# Design review: a minibinder for a Thiotrichales PH domain-containing protein

The target was a PH domain-containing protein from Thiotrichales.

Target sequence: MTFKFMSEVFYFHFNVHGQRFEVQMERESLLENWFLTVKNTDSKETLASFMGQKTLVPDRQTAETILRQYVKE

Starting binder: MSKEFRKVIAGEIEDIGGYVSLTARYDSEERILTFDFTLEDPKGEEIDYEVREETTEEVTREELEKIAEKEFEKFKERMLKEYKEKELKKLQ

Predicted complex (target, then binder):
């Protein structure tokens, strides 16, 4: 039995000033850059969508750093 | 007609008190295996993670259950390792 990678997606959730946000990091190959989406999940507004470097670590600290580019404290 | 097998596993991460769940699903027509993880860390912060893979052979229900159990334990171990590494860095 072998498996062929198709995709992976990480979703990170944050509360800032009483609003809920989500940072999504998605890729369809381990060799490609991340596709990132920043959303306000309460308003359903997409704040940003862009490509990030494939070397980005999909962890909460990275996601929070990205979020802070669009959402101030 | 397509058949979908699934397995749900959940448990606490004993060492740190977080929570992990996995829903493993297999679509036999498309031969797509989907893992959906939810992690809640000790502070209540939630991470969702999905990975999709195509299989070269048809997966049985029994095989799905074994795969899911193995992937769940691997994910728990990875999360625990990452948590411990972050705590160690705070001491530097």

Every structure and binding outcome described here was predicted by computation, not measured.

## The binder's fourth strand and its surroundings

The first design changed the binder by E50L/R52Q, and the predicted outcome for binding was a decline. Both positions, in the binder's fourth strand, kept their backbone hydrogen bonds: 50 with target Val9, and 52 with target Met6 and Ser7. These contacts left the decline unexplained.

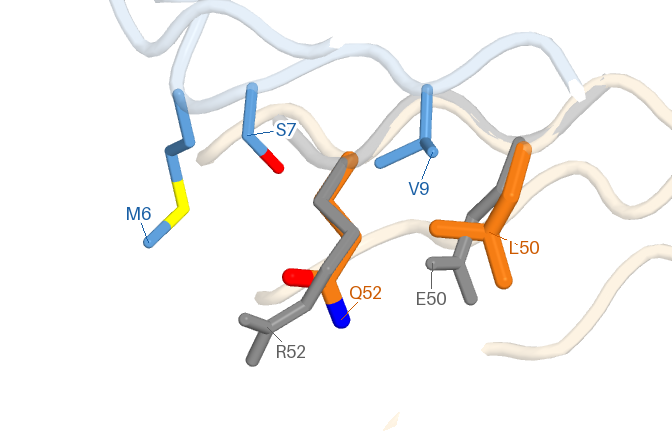
E50L/R52Q beside target Met6, Ser7 and Val9, with old side chains in gray, new ones in orange and target residues in blue. Throughout, dashed lines are the polar contacts of just the one model drawn; only those that persist from model to model count as bonds in the text.

Introducing E45Q/T56H gave a decline in modelled binding. Binder Glu45's salt bridge to target Arg60 became a hydrogen bond. In the loop after the strand, Thr56 had hydrogen-bonded to target Thr2, whereas histidine only rested against it. The binder also lost contacts with target Met1 and Phe3, suggesting that this end had loosened.

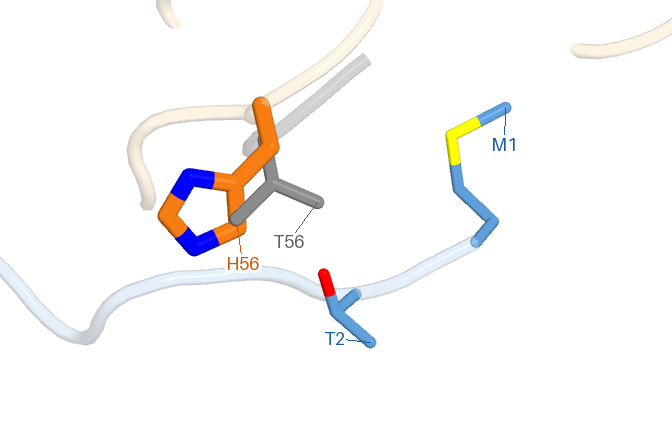
T56H near target Met1 and Thr2.

V8R/V51E was predicted to destabilize the complex greatly, leaving no reliable pose. Binder Val8, in the first strand, had made no steady target contact, but Val51 had lain against target Phe5 and Glu8. A carboxylate would probably suit neither an aromatic nor an acidic neighbour, though Arg8 might also have disturbed the fold.

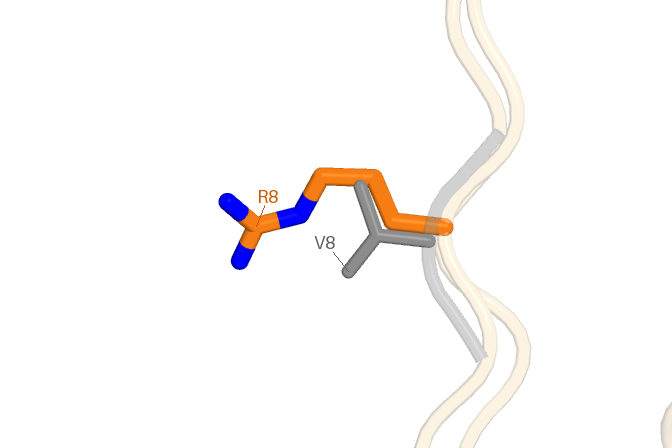
V8R laid onto the incumbent's pose, with no target residue close enough to draw.

With L33Y/D48M, the computed outcome was weaker binding. Tyrosine in the binder's third strand touched target Phe3, as leucine had. Met48 kept the backbone bond and packing with target Tyr11 but replaced aspartate's hydrogen bond to target His13 with packing. A new contact between binder Arg78 and target Phe10 evidently did not compensate.

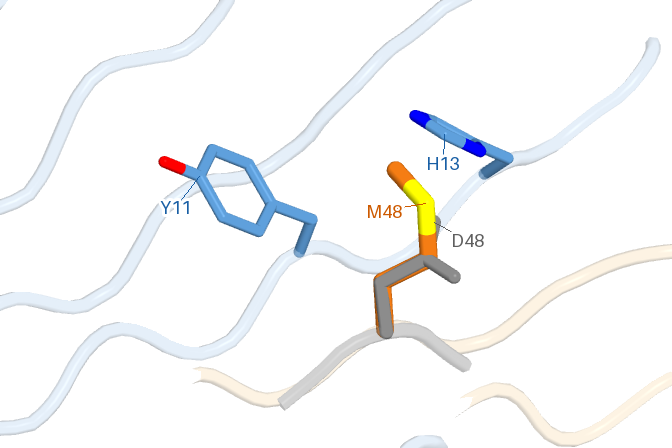
D48M beside target Tyr11 and His13.

Introducing E46V/R52F brought a steep fall in predicted binding, and the pose became uncertain. Binder Glu46 had leaned on target His13, while Arg52 had paired with the target's backbone. Replacing charged residues with hydrophobic ones may have upset the strand's polar surface.

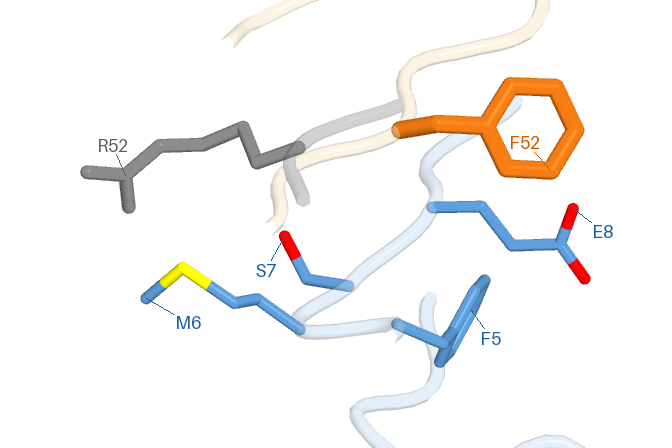
R52F laid onto the incumbent's pose, near target Phe5, Met6, Ser7 and Glu8.

## Contacts from the target's Phe3 to its Arg60

L33R/E45Q strongly destabilized the modelled complex. Binder Arg33 still reached target Phe3, Gln45 again traded the salt bridge with target Arg60 for a hydrogen bond, and binder Glu57 left target Met1. The decline exceeded that of E45Q/T56H, hinting that a charge fitted poorly at leucine's hydrophobic site.

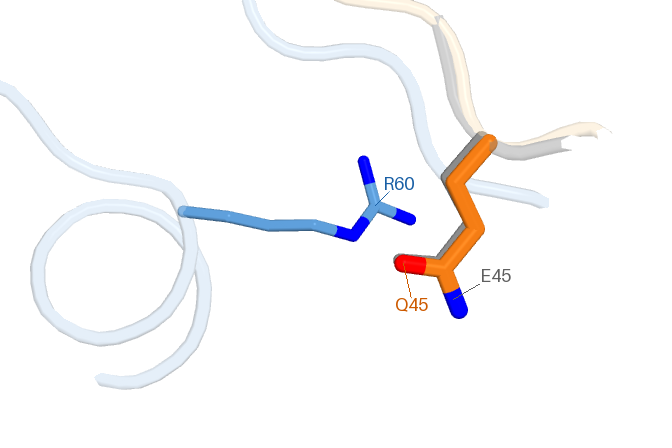
E45Q beside target Arg60.

For E45Y/R52S, the predicted outcome was a large decline, with no dependable pose. Tyrosine could not supply binder Glu45's charge pairing with target Arg60. Serine could in principle keep Arg52's backbone bonds, but may have supported the strand less well.

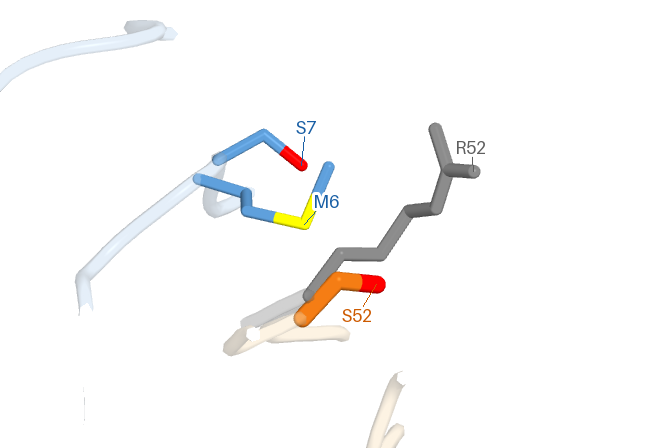
R52S near target Met6 and Ser7.

Introducing D48I/Y49R lowered predicted binding. Binder Ile48 held on to target Tyr11 but lacked aspartate's hydrogen bond to target His13. Tyr49 had covered target Glu8 and Phe10 and hydrogen-bonded to the former; arginine stayed on Phe10 and formed a salt bridge with Glu8. However, binder Glu46 lost target His13 and Val51 lost target Phe5, suggesting a poorer fit along the strand.

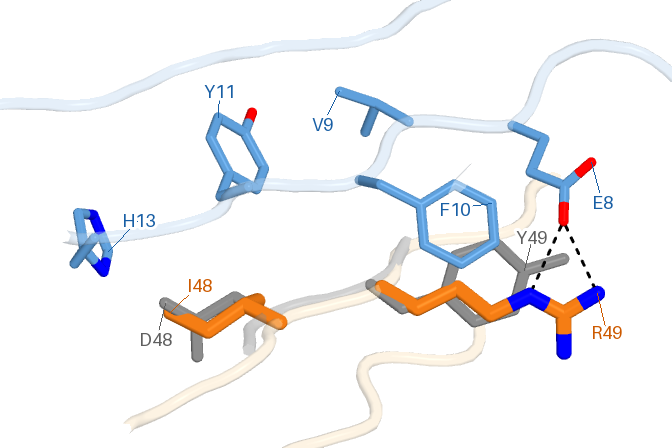
D48I/Y49R with target Glu8, Phe10, Tyr11 and His13.

L33P/Y49W was computed to destabilize the complex severely, and no trustworthy pose emerged. Proline lacks a backbone NH and could have distorted the binder's third strand, where Leu33 had met target Phe3. Tryptophan was bulkier than Tyr49 and lacked its hydroxyl, the likely partner of target Glu8.

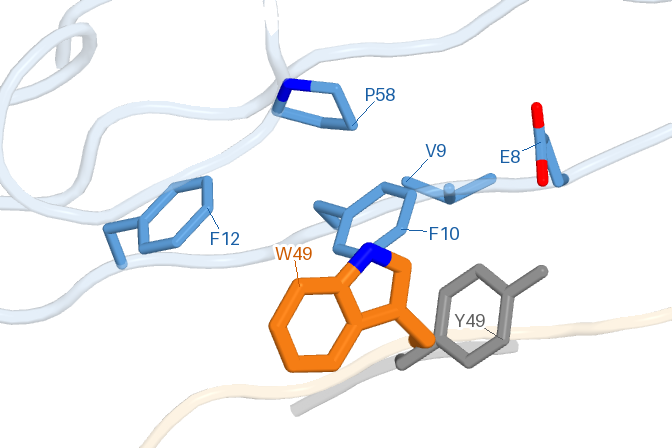
Y49W laid onto the incumbent's pose, near target Glu8, Phe10 and Phe12.

The change E54Y/T55Q led to much weaker predicted binding and an unresolved pose. Binder Glu54 had paired with the backbone of target Lys4 and touched Met6, while Thr55 had sat against target Phe3. Larger side chains may have crowded this end of the pairing.

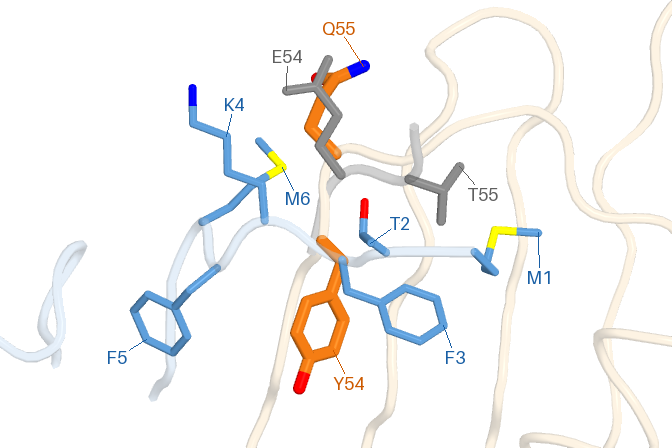
E54Y/T55Q laid onto the incumbent's pose, near target Phe3, Lys4 and Met6.

Introducing I32F/E50Y gave a sharp drop in modelled binding, again without a credible pose. Binder Ile32 had contacted target Met6, and Glu50 the backbone of target Val9. The rings may have been too bulky, but there were no dependable new contacts to confirm this.

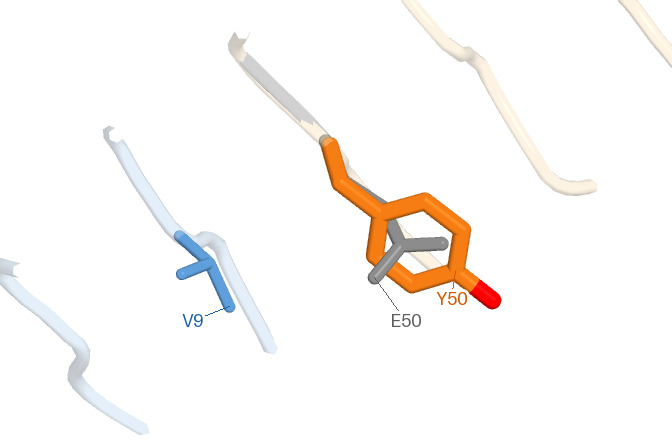
E50Y near target Val9.

## The target's Phe5 to His13 stretch

E46L/I47E left the predicted stability of the complex about unchanged. Binder Leu46 only grazed target Tyr11, His13 and Arg60, where glutamate had packed against His13. Glu47 lay on target Phe12 as isoleucine had, perhaps through its methylene groups. The incumbent stayed.

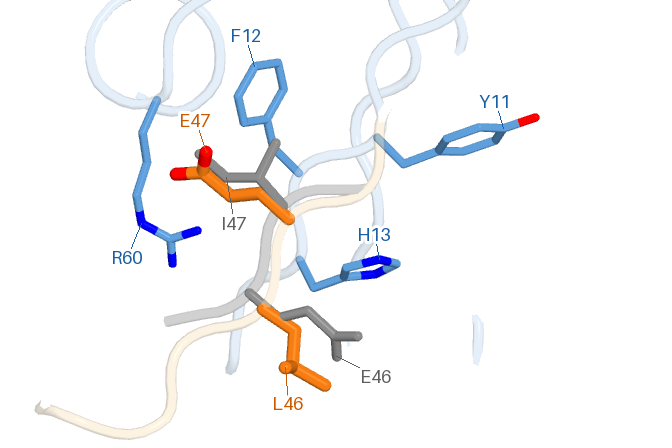
E46L/I47E with target Tyr11, Phe12, His13 and Arg60.

With E46Q/V51T, the computed outcome was a large decline, and the binder could not be placed reliably. Glutamine preserved the size of binder Glu46 beside target His13. Threonine preserved Val51's shape but would put a hydroxyl near target Phe5. Since position 46 had tolerated leucine, Thr51 was the likelier cause.

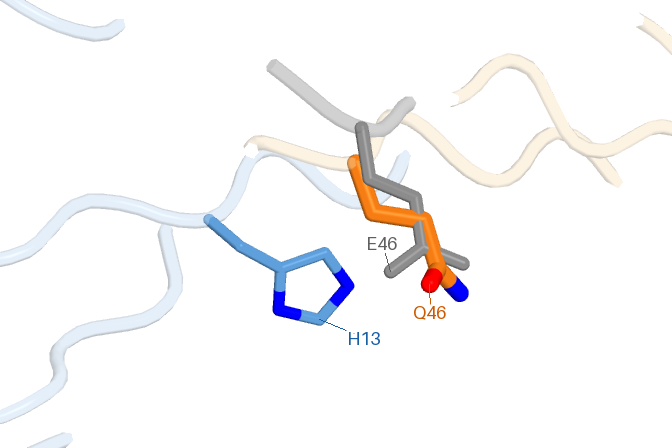
E46Q near target His13.

Introducing E45D/V51A greatly reduced predicted binding. Binder Asp45 retained the salt bridge with target Arg60. Ala51, however, lost valine's contact with target Phe5 and merely brushed Ser7 and Glu8, while binder Glu57 left target Met1. The missing hydrophobic packing was the more plausible explanation.

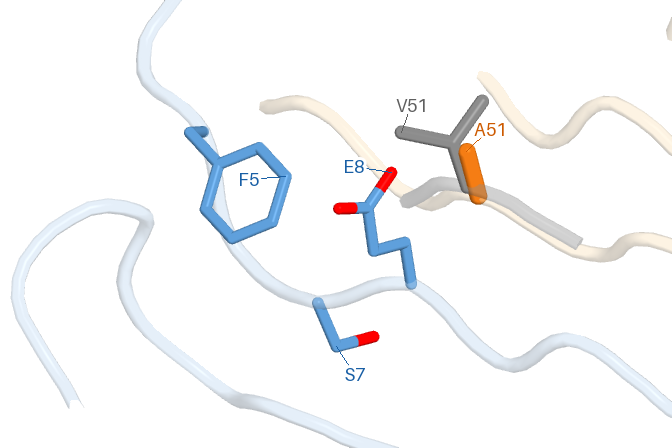
V51A with target Phe5, Ser7 and Glu8.

D15E/E54Y heavily destabilized the modelled complex, leaving its pose in doubt. Binder Asp15 lay in a loop without steady target contact, and its replacement was conservative. Suspicion therefore fell on Tyr54, which again displaced the glutamate beside target Lys4 and Met6, and with it any attraction to the lysine.

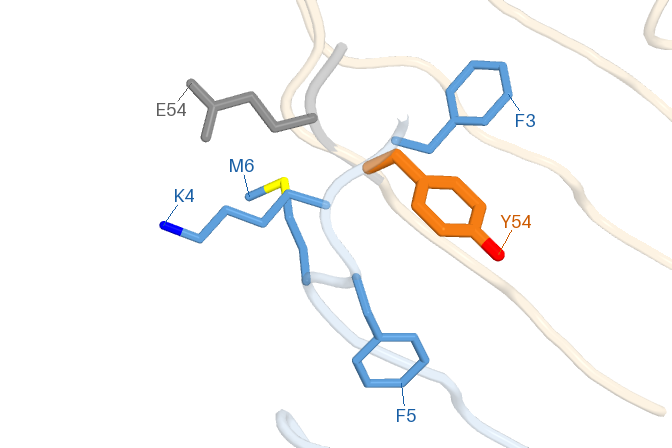
E54Y laid onto the incumbent's pose, near target Lys4 and Met6.

## The paired strands and their flanks

For D48F/E57H, the predicted outcome was far weaker binding, with no settled pose. Phenylalanine could not reproduce binder Asp48's hydrogen bond to target His13 and may have crowded Tyr11. Histidine replaced the loop residue that had touched target Met1. Their effects could not be separated.

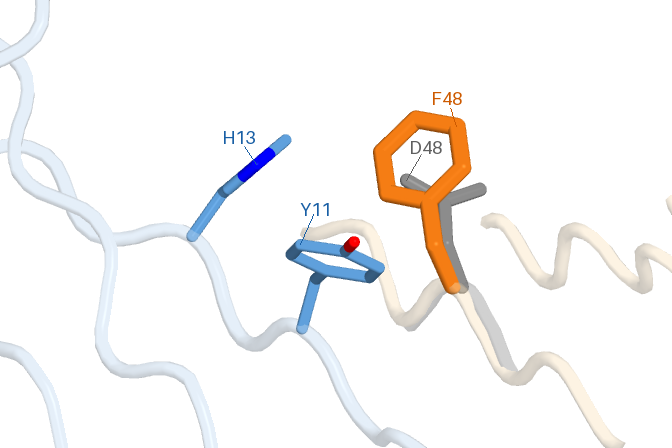
D48F near target Tyr11 and His13.

Introducing V51I/R52F produced a large loss of computed binding and no convincing pose. Isoleucine only slightly enlarged binder Val51 against target Phe5 and Glu8. Phe52, opposite target Met6 and Ser7, had already accompanied a similar loss, so this design could not establish whether isoleucine fitted.

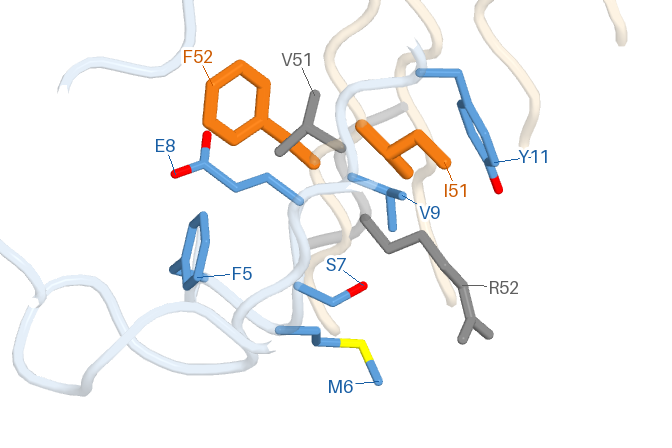
V51I/R52F laid onto the incumbent's pose, near target Phe5, Met6, Ser7 and Glu8.

E46K/K86Y was predicted to stabilize the complex greatly. Binder Lys46 kept glutamate's packing on target His13 and added backbone hydrogen bonding with it, extending the strand pairing. In the binder's helix, Lys86 had hardly reached target Arg60; tyrosine lay against Arg60, Gln61 and Glu64 and hydrogen-bonded to Glu64. Its ring probably suited the long side chains of that target helix, while removing a positive charge near Arg60.

Binder Asp41 gained a salt bridge to Arg60 and Ile47 packed against it, while Glu45 stopped packing there and bonded to the backbone of target Asn15. Neither change was tested alone. Both were carried forward in the new incumbent.

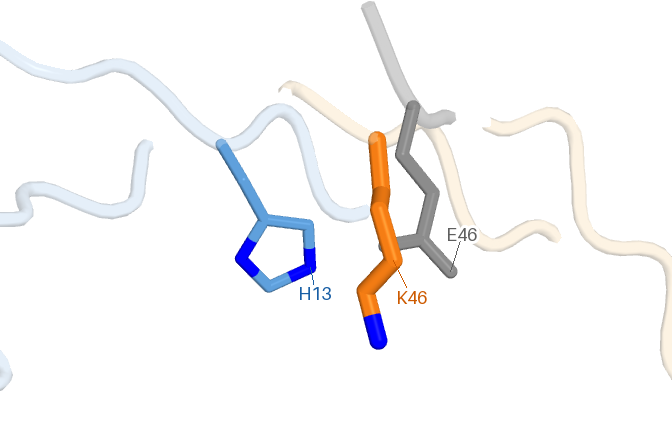
E46K beside target His13.

Changing that incumbent by D48I/T55A improved predicted binding, and both changes were kept. Binder Ile48 retained the backbone bond and packing with target Tyr11 but gave up the hydrogen bond to target His13, against which binder Glu45 now rested. Ala55 touched target Phe3 as threonine had. Isoleucine favors strands and may have suited Tyr11's ring, but it had also appeared in a decline, so any benefit may have depended on its neighbours.

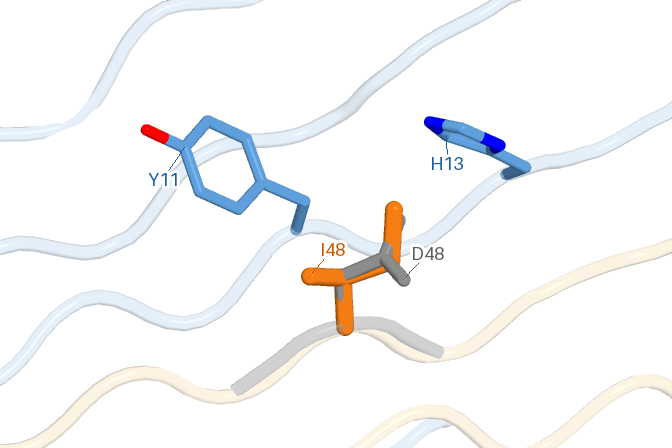
D48I beside target Tyr11 and His13.

## What the target favors

The best design carried E46K/D48I/T55A/K86Y. It was predicted to bind far better than the start, with a confidently modelled interface.

Final binder: MSKEFRKVIAGEIEDIGGYVSLTARYDSEERILTFDFTLEDPKGEKIIYEVREEATEEVTREELEKIAEKEFEKFKERMLKEYKEYELKKLQ

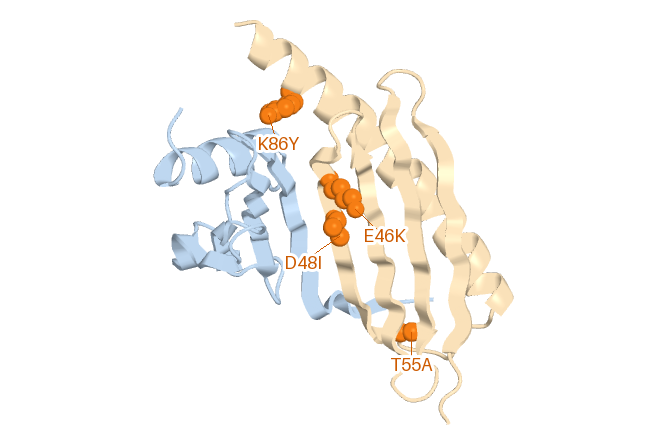
The final complex, with the target in pale blue, the binder in pale orange and side chains differing from the start as orange spheres.

The predictions favored a binder strand, roughly residues 46 to 56, paired backbone to backbone with the target from His13 to Thr2. Along it, they favored valine at binder position 51 against target Phe5, tyrosine at 49 against Glu8 and Phe10, and threonine at 56 against Thr2. Target Phe3 was met by nonpolar binder residues Leu33, Ala55 and Ile67. Long, charged side chains remained preferable at binder positions 50, 52 and 54, although their hydrogen bonds ran through the backbone.

Towards the target's helix, the predictions favored binder Lys46 together with Tyr86, which spanned target Arg60, Gln61 and Glu64, and acidic residues near Arg60 at binder positions 41 and 45. Binder Ile48 with Ala55 improved on that arrangement.

Because every change came paired, the cautions are inferences. The predictions argued against polar or smaller residues at binder position 51, aromatic rings at 50, 52 or 54, proline or arginine at 33, and giving up the hydrogen bonds at 56.